# Refining a nanobody against a Thermaceae ferredoxin subunit

The target is the ferredoxin subunit of nitrite reductase and ring-hydroxylating dioxygenase from Thermaceae.

Target sequence: MWTPVARLSEFREGRLVVRRPEHKRPILLLHTGEEVFALEDLCTHDDGPLHEGEVEEGAIVCPRHGARFDLRTGRGTLPAPRPVKVFPVRVEGEVVYLDL

Starting nanobody, numbered sequentially: DVQLVESGGGLVQAGGSLRLSCAASGFTFSYYPMYWGRQAPGKGREWVSGISGLGSRTAYASSVKGRFTISRDNAKNTLYLQMNNLKPEDTALYYCVKARYIDVGSLSDESNMDYWGQGTQVTVSS

Folding the sequences together gives this model.
Amino acid sequence: MWTPVARLSEFREGRLVVRRPEHKRPILLLHTGEEVFALEDLCTHDDGPLHEGEVEEGAIVCPRHGARFDLRTGRGTLPAPRPVKVFPVRVEGEVVYLDL
Amino acid sequence: DVQLVESGGGLVQAGGSLRLSCAASGFTFSYYPMYWGRQAPGKGREWVSGISGLGSRTAYASSVKGRFTISRDNAKNTLYLQMNNLKPEDTALYYCVKARYIDVGSLSDESNMDYWGQGTQVTVSS
């Protein structure tokens, strides 16, 4: 179900972390230009937050051990053992919707 | 407020070297790709070099490749340009530039060059 979760004006430096009652973990929103991505704010290698990572070439890089997670698919590189969950995003006007 | 303060310019003979520095503040430096741009007298601004936020990727204009090296020190919020084997055609005002977005597809895509510093003059005599 498409749910409004944020406004574009809430992003700071291309990042916003939101919490939803539908999910135990926070959701990291990334505005990388004209596109917004959404993924669980969790590195699957060490269970620490991803929002501290750098964004590069369509991936977020875990700052602790360098696992990369693709922003479209959530697919991770070693040492991450599993992908991260990604969420479909729709932006209409100033409002960001997730399919939750 | 975003601030980019360039230094290290000057007058140098052809074949010489200079190292430019740029002190950045007002934003999280490591989140953004950074660039060097330049403007020669009577010409428009042009892209010289780019570097990713991690410093793992770099790109150079063909006219400077092999002679210039971009680098960054994220702990010091500082961007560098090492310029070797300088030529009179390198004479220009050199600018430190912040990317608009936290991710860019190409480091040579000038559309992402958002905030320009005041510049530092490099003059190469023959």
């Amino acid at each position: 179900m498409w749910t409004p979760v944020a406004r574009l004006s809430e992003f700071r430096e291309g990042r916003l972390v939101v919490r939803r009652p539908e999910h135990k973990r926070p959701i990291l929103l990334l505005h990388t230009g004209e596109e917004v991505f959404a993924l669980e704010d969790l590195c699957t290698h060490d269970d620490g937050p991803l929002h501290e990572g750098e964004v590069e070439e369509g991936a977020i890089v875990c700052p602790r051990h360098g696992a990369r997670f693709d922003l479209r698919t959530g697919r991770g590189t070693l040492p991450a053992p599993r992908p991260v969950k990604v969420f479909p995003v729709r932006v209409e006007g100033e409002v960001v919707y997730l399919d939750l | 407020d975003v601030q980019l303060v360039e230094s290290g310019g000057g007058l140098v003979q052809a074949g010489g070297s200079l190292r430019l520095s740029c002190a950045a503040s007002g934003f999280t430096f490591s989140y953004y790709p950074m660039y060097w741009g330049r403007q020669a007298p009577g010409k428009g601004r042009e892209w010289v070099s780019g570097i990713s936020g991690l410093g793992s990727r770099t790109a150079y204009a063909s006219s400077v490749k092999g002679r210039f090296t971009i680098s960054r020190d994220n702990a010091k919020n500082t961007l560098y340009l090492q310029m070797n084997n300088l030529k009179p055609e390198d004479t220009a005002l050199y600018y430190c530039v912040k990317a608009r977005y936290i991710d860019v597809g190409s480091l040579s895509d000038e559309s992402n060059m958002d905030y320009w510093g005041q510049g530092t003059q490099v003059t190469v005599s023959s």

All structures and binding effects here are computed, and only experiments could confirm them.

## Design 1: D103Q

In the starting parent, CDR3's Asp103 touches target Thr32, Val55, Glu56 and Glu57 and hydrogen-bonds to the Glu57 and Gly58 backbone. With glutamine, predicted affinity falls sharply. No reliable pose emerges, so contacts cannot explain why.

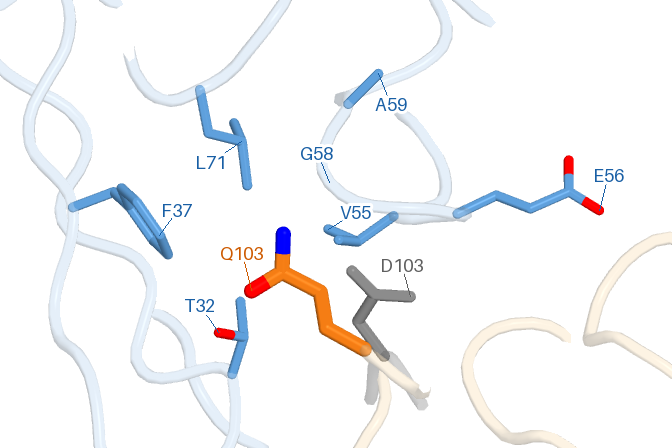
D103Q overlaid on the parent pose near target Thr32, Val55 and Gly58 (old side chain gray, new orange, target blue). Only one of the repeated predictions is pictured each time, with dashes for its possible hydrogen bonds; the text follows the consensus of the predictions, so the two can differ.

## Design 2: S30K/L54I/D103Q

Glutamine returns alongside substitutions at Ser30, which grazes target Glu54, and Leu54, which contacts target Glu54 and Val61. Predicted affinity is about unchanged, and the parent stays. Lys30 and Ile54 both meet target Glu54, while Gln103 bonds to the target's Gly58 backbone. The cost of glutamine apparently depends on its companions.

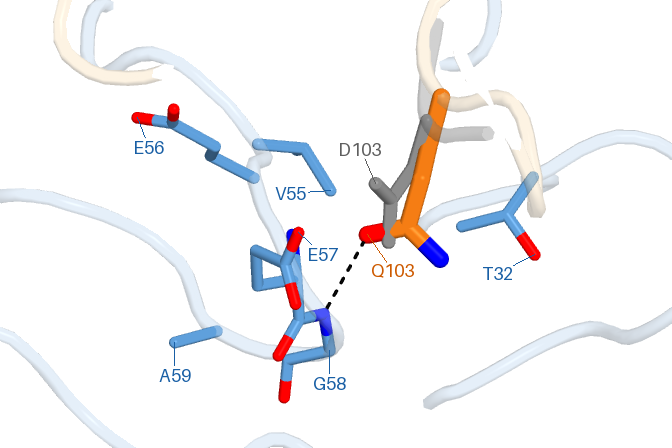
D103Q beside target Thr32, Val55 and Gly58.

## Design 3: S52R/D103N

Ser52 in CDR2, hydrogen-bonded to target Glu56, becomes arginine, and Asp103 loses its charge. This design is predicted to bind far more weakly and has no dependable pose. Arginine may be too large here, though either substitution could be responsible.

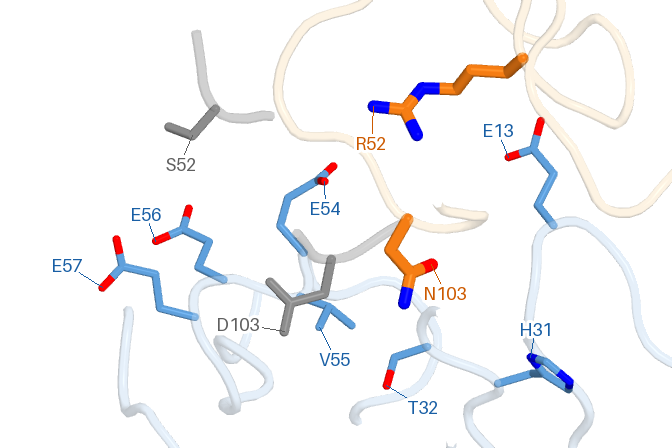
S52R/D103N near target Thr32, Glu56 and Glu57.

## Design 4: R57N

The binder's Arg57 forms a salt bridge with target Glu57. Substituting asparagine is predicted to destabilize the complex greatly. The resulting geometry is uncertain, but a short, neutral amide probably cannot replace that charge pair.

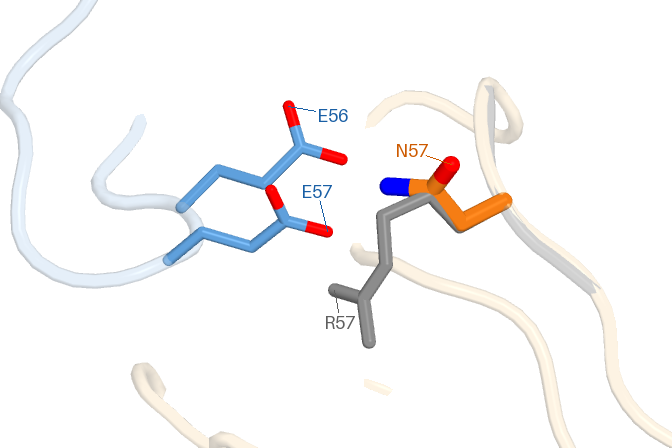
R57N overlaid on the parent pose beside target Glu56 and Glu57.

## Design 5: Y31S/S52R/D103V

Tyr31, lying against target Glu13 and Arg15, shrinks to serine, while Ser52 and Asp103 change again. Predicted affinity is much lower, with no credible pose. Losing both an aromatic ring and aspartate's hydrogen-bonding group plausibly contributes.

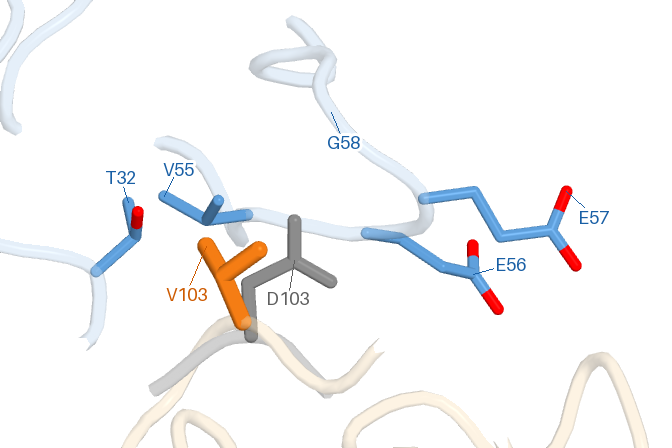
D103V overlaid on the parent pose near target Val55, Glu57 and Gly58.

## Design 6: Y31F/Y101F

Two tyrosines lose their hydroxyls: Tyr31, against target Glu13 and Arg15, and Tyr101, against target Thr32 and Gly33. Predicted affinity rises, making this the new parent. Both phenylalanines keep the same partners, suggesting that the rings suffice, although the contacts do not explain the gain.

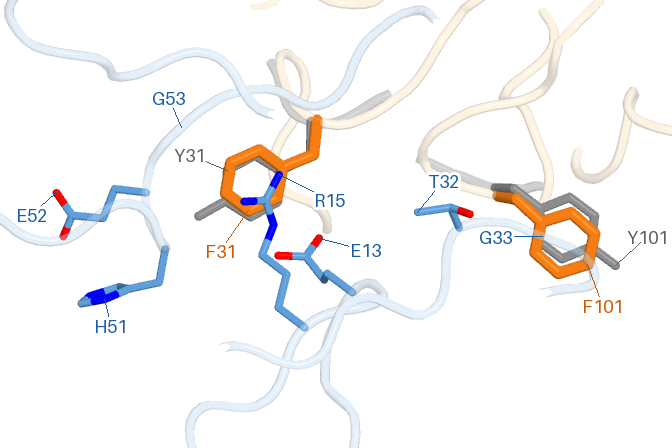
Y31F/Y101F with target Glu13, Arg15, Thr32 and Gly33.

## Design 7: F31Y/I102L/D103Q

Phe31 reverts, Asp103 becomes glutamine, and leucine replaces Ile102, which nestles against target Gly14, Thr32 and Val55. The combination is predicted to bind much more weakly. Without a trustworthy pose, the cause remains open.

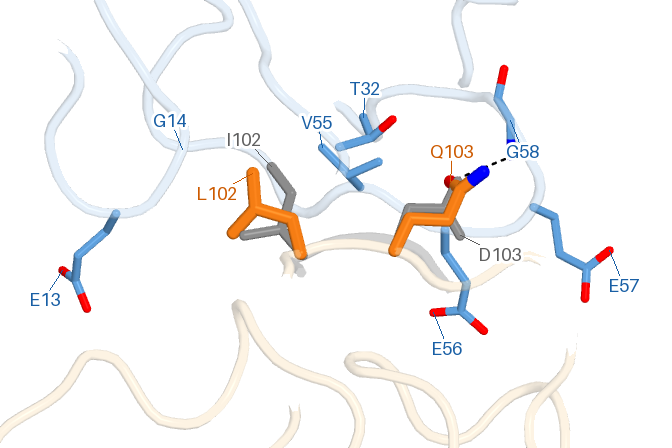
I102L/D103Q near target Gly14, Thr32 and Val55.

## Design 8: L54R

Leu54 in CDR2 rests on target Glu54 and Val61. Arginine leaves predicted affinity essentially level and is not kept. It preserves that packing and adds a salt bridge to target Glu56, but approaches target Arg68, where repulsion may cancel the benefit.

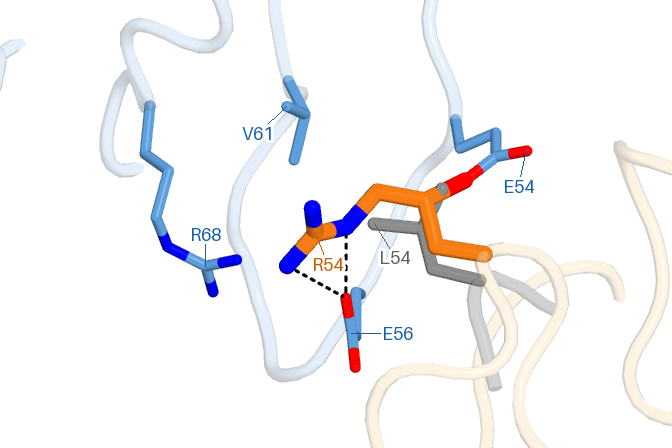
L54R among target Glu54, Glu56, Val61 and Arg68.

## Design 9: F31G/L54I/F101L

This design removes the rings of Phe31, against target Glu13 and Arg15, and Phe101, against target Thr32 and Gly33, and swaps Leu54 for its isomer. Predicted affinity falls steeply, and no convincing pose remains. Lost aromatic packing is one likely cause.

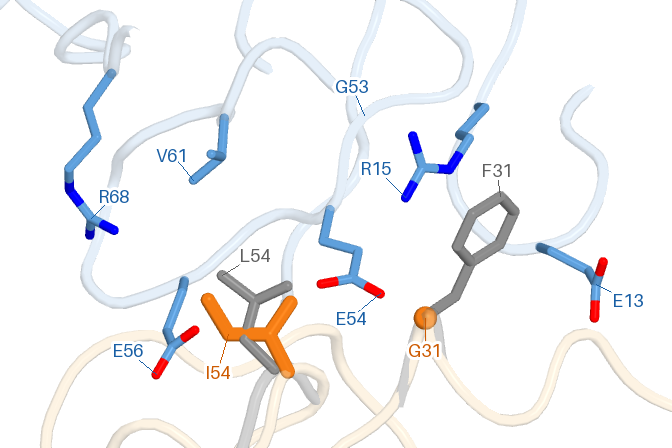
F31G/L54I overlaid on the parent pose near target Glu13, Arg15 and Glu54.

## Design 10: S30R/L54R/D103Q

Arginines replace Ser30 and Leu54, both touching target Glu54, and glutamine replaces the backbone-binding Asp103. The design is predicted to bind more tightly and becomes the parent.

Arg30 forms salt bridges with target Glu52 and Glu54, and Arg54 with target Glu54 and Glu56. Gln103 retains the bonds to the target's Glu57 and Gly58 backbone. Charge matching across this acidic patch probably helps. Neither L54R nor D103Q helps alone in earlier designs, but S30R is never isolated, so the gain belongs to the combination.

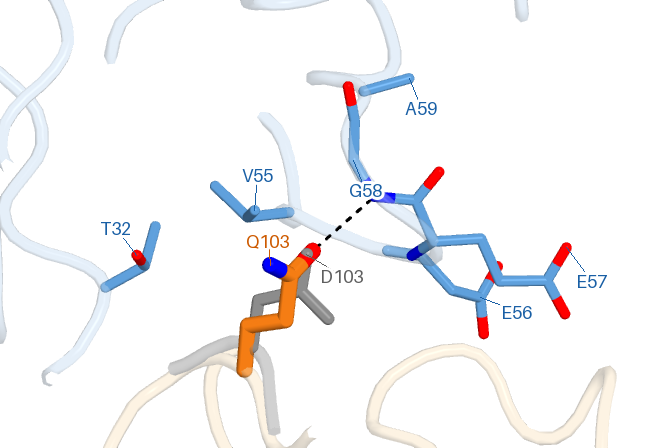
D103Q beside target Thr32, Val55, Glu57 and Gly58.

## Design 11: R30K/F31Y/F101Y

Lysine replaces Arg30, which bridges target Glu52 and Glu54, and both interface phenylalanines regain hydroxyls. Predicted affinity is lower. Lys30 only brushes those glutamates, and Tyr31 lacks the parent's contact with target Glu52. Positive charge may be insufficient without arginine's reach and broad hydrogen-bonding group, though the tyrosines could also contribute.

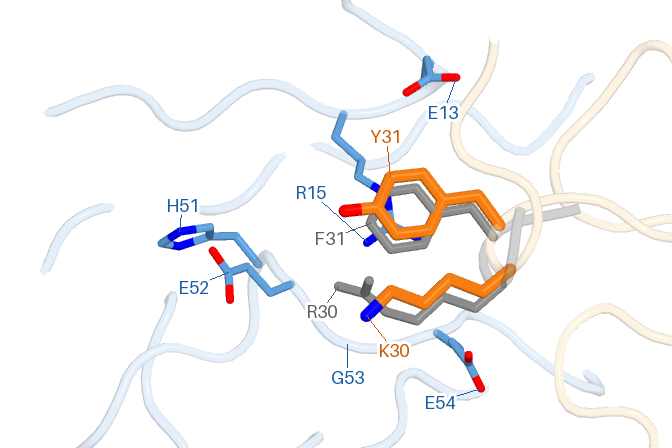
R30K/F31Y near target Glu13, Arg15, Glu52 and Glu54.

## Design 12: F101Y/I102E

Phe101, beside target Thr32 and Gly33, becomes tyrosine, while Ile102, against target Gly14 and Val55, becomes glutamate. Together they are predicted to destabilize the complex severely, leaving its arrangement unresolved. A carboxylate probably suits neither this nonpolar contact nor its acidic surroundings.

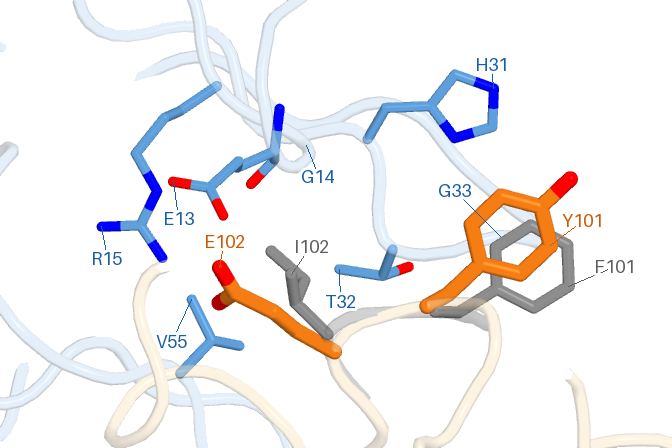
F101Y/I102E overlaid on the parent pose near target Gly14, Gly33 and Val55.

## Design 13: R30K/I102F/S106R

The salt-bridging Arg30 becomes lysine, Ile102 beside target Val55 becomes phenylalanine, and Ser106, which has no lasting contact, becomes arginine. Predicted affinity falls a long way. No reliable pose is found, but crowding at binder position 102 and weaker charge pairing are possible reasons.

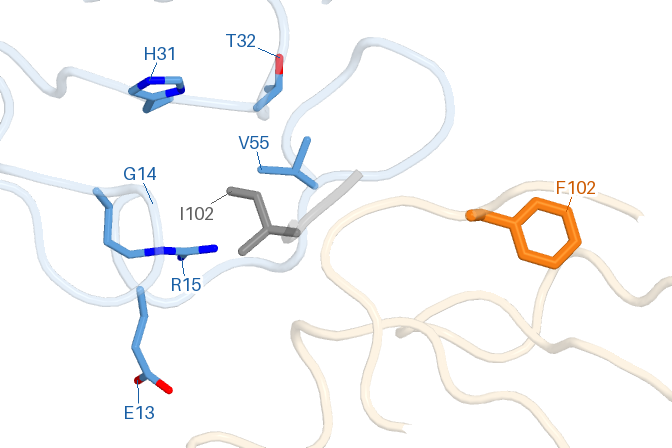
I102F overlaid on the parent pose near target Gly14, Thr32 and Val55.

## Design 14: I102L/G105S/S106R

Within CDR3, Ile102 touches target Gly14 and Val55, whereas Gly105 and Ser106 make no persistent contact. With all three replaced, predicted affinity is higher, and the substitutions carry forward.

Leu102 adds packing against target Thr32, and the backbones of Leu102 and Gln103 now hydrogen-bond to that residue's backbone, while Phe101 loses touch with it. Leucine branches farther from the main chain than isoleucine, which may let the loop settle closer. Ser105 and Arg106 still lack steady partners, but could act indirectly.

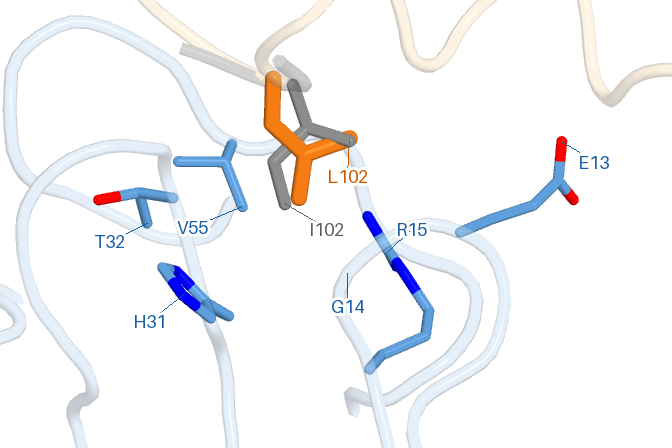
I102L beside target Gly14, Thr32 and Val55.

## Design 15: Y32I/R54H

The binder's Tyr32 leans on target Glu13, and its Arg54 pairs with target Glu54 and Glu56. Carrying isoleucine and histidine instead, the nanobody is predicted to bind far more weakly. Its placement is uncertain, but the missing tyrosine ring and histidine's largely neutral state could both matter.

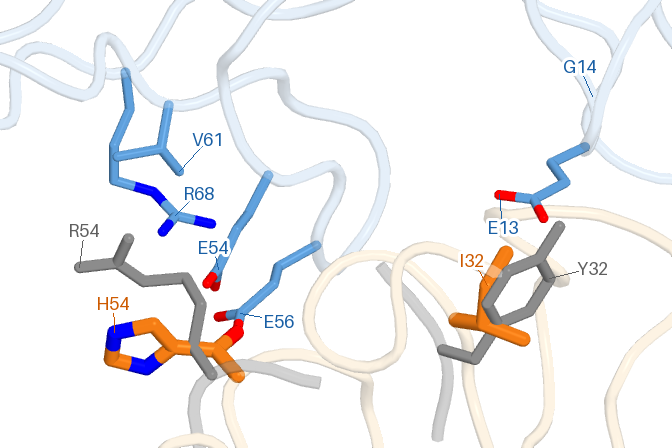
Y32I/R54H near target Glu13, Glu54 and Glu56.

## Design 16: G53S

Gly53 in CDR2 has no consistent target contact. Serine is predicted to stabilize the complex, giving a new parent. Ser53 hydrogen-bonds to the backbone of target Val55, and the binder's Gly55 and Ser56 gain backbone bonds to target Glu56. Replacing a flexible glycine may thus both add a bond and position the surrounding loop.

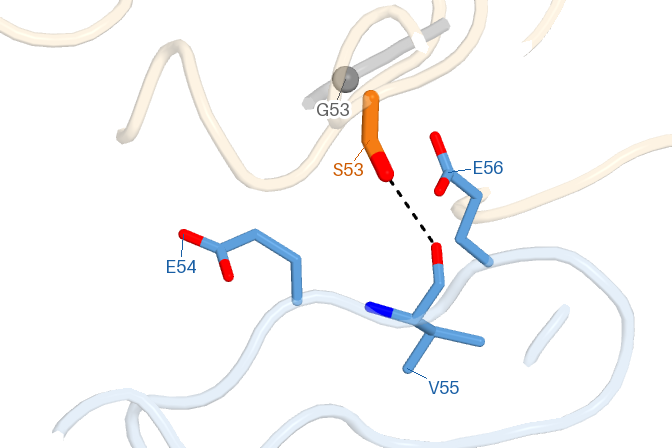
G53S beside target Glu54, Val55 and Glu56.

## Design 17: R30K/S53A/L102F

In the parent, Arg30 pairs with target Glu52 and Glu54, Ser53 bonds to target Val55, and Leu102 fits against target Gly14, Thr32 and Val55. After these substitutions, predicted affinity is far lower.

The pose shifts: Lys30 makes no salt bridges, Ala53 lacks serine's bond, and CDR2 loses backbone bonds to target Glu56. Phe102 additionally reaches target Leu30 and His31, but its bulk may displace the binder. Wider contact at one position can accompany a poorer fit overall.

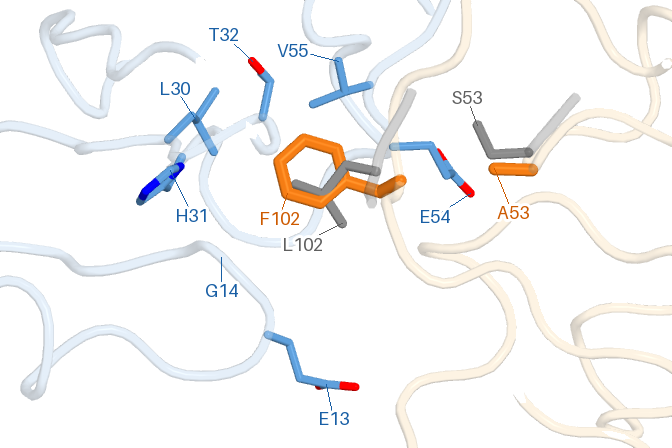
S53A/L102F near target Leu30, His31, Thr32, Glu54 and Val55.

## Design 18: R30N/Q103W

Asparagine replaces the salt-bridging Arg30, and tryptophan replaces Gln103, which bonds to the target backbone at Thr32, Glu57 and Gly58. Predicted affinity falls heavily. Asn30 hydrogen-bonds to target Glu54 without charge pairing, Trp103 lies against target Glu56 and Glu57 without glutamine's bonds, and Leu102 loses target Thr32. The new packing apparently cannot repay these losses.

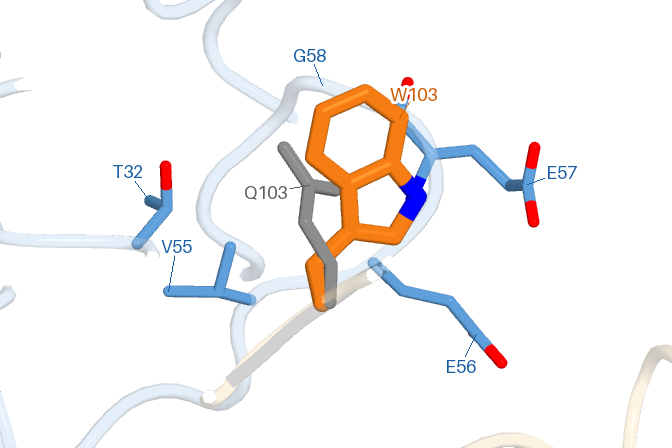
Q103W near target Thr32, Glu56, Glu57 and Gly58.

## What the predictions favor

Design 16 is the best overall and is predicted to bind far more tightly than the start, with a confidently modelled interface. It carries S30R/Y31F/G53S/L54R/Y101F/I102L/D103Q/G105S/S106R.

Final sequence: DVQLVESGGGLVQAGGSLRLSCAASGFTFRFYPMYWGRQAPGKGREWVSGISSRGSRTAYASSVKGRFTISRDNAKNTLYLQMNNLKPEDTALYYCVKARFLQVSRLSDESNMDYWGQGTQVTVSS

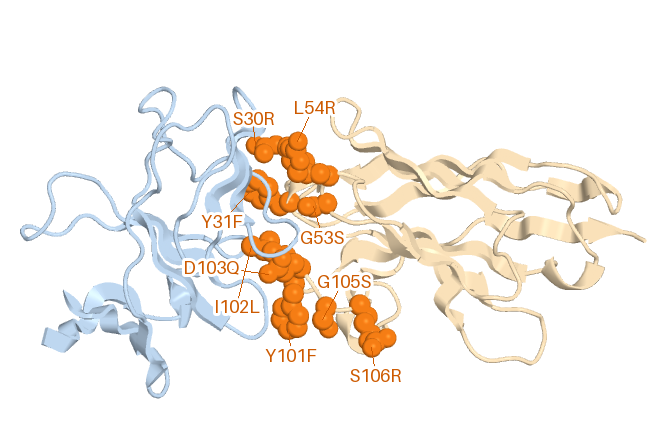
The final complex, with the target pale blue, the binder pale orange and substituted side chains as orange spheres.

The predictions favor arginines facing the target's acidic stretch: binder Arg30 at target Glu52 and Glu54, Arg57 at target Glu57, and, in combination, Arg54 at target Glu54. Small polar residues suit binder positions 52, 53 and 56, where serines bond to target Glu56 or the Val55 backbone.

Around target Glu13, the favored binder offers hydrogen bonds from Thr28 and aromatic rings at 31 and 32. In CDR3, it places phenylalanine at 101, a medium aliphatic residue at 102, and a side chain at 103 that bonds to the target backbone, either aspartate or, with suitable companions, glutamine.

Avoid removing Arg57's charge or introducing Gln103 alone. Predicted affinity also falls in designs that strip the aromatic rings, put arginine at 52, place charge or a ring at 102, or make 103 hydrophobic, though those warnings rest on combined substitutions.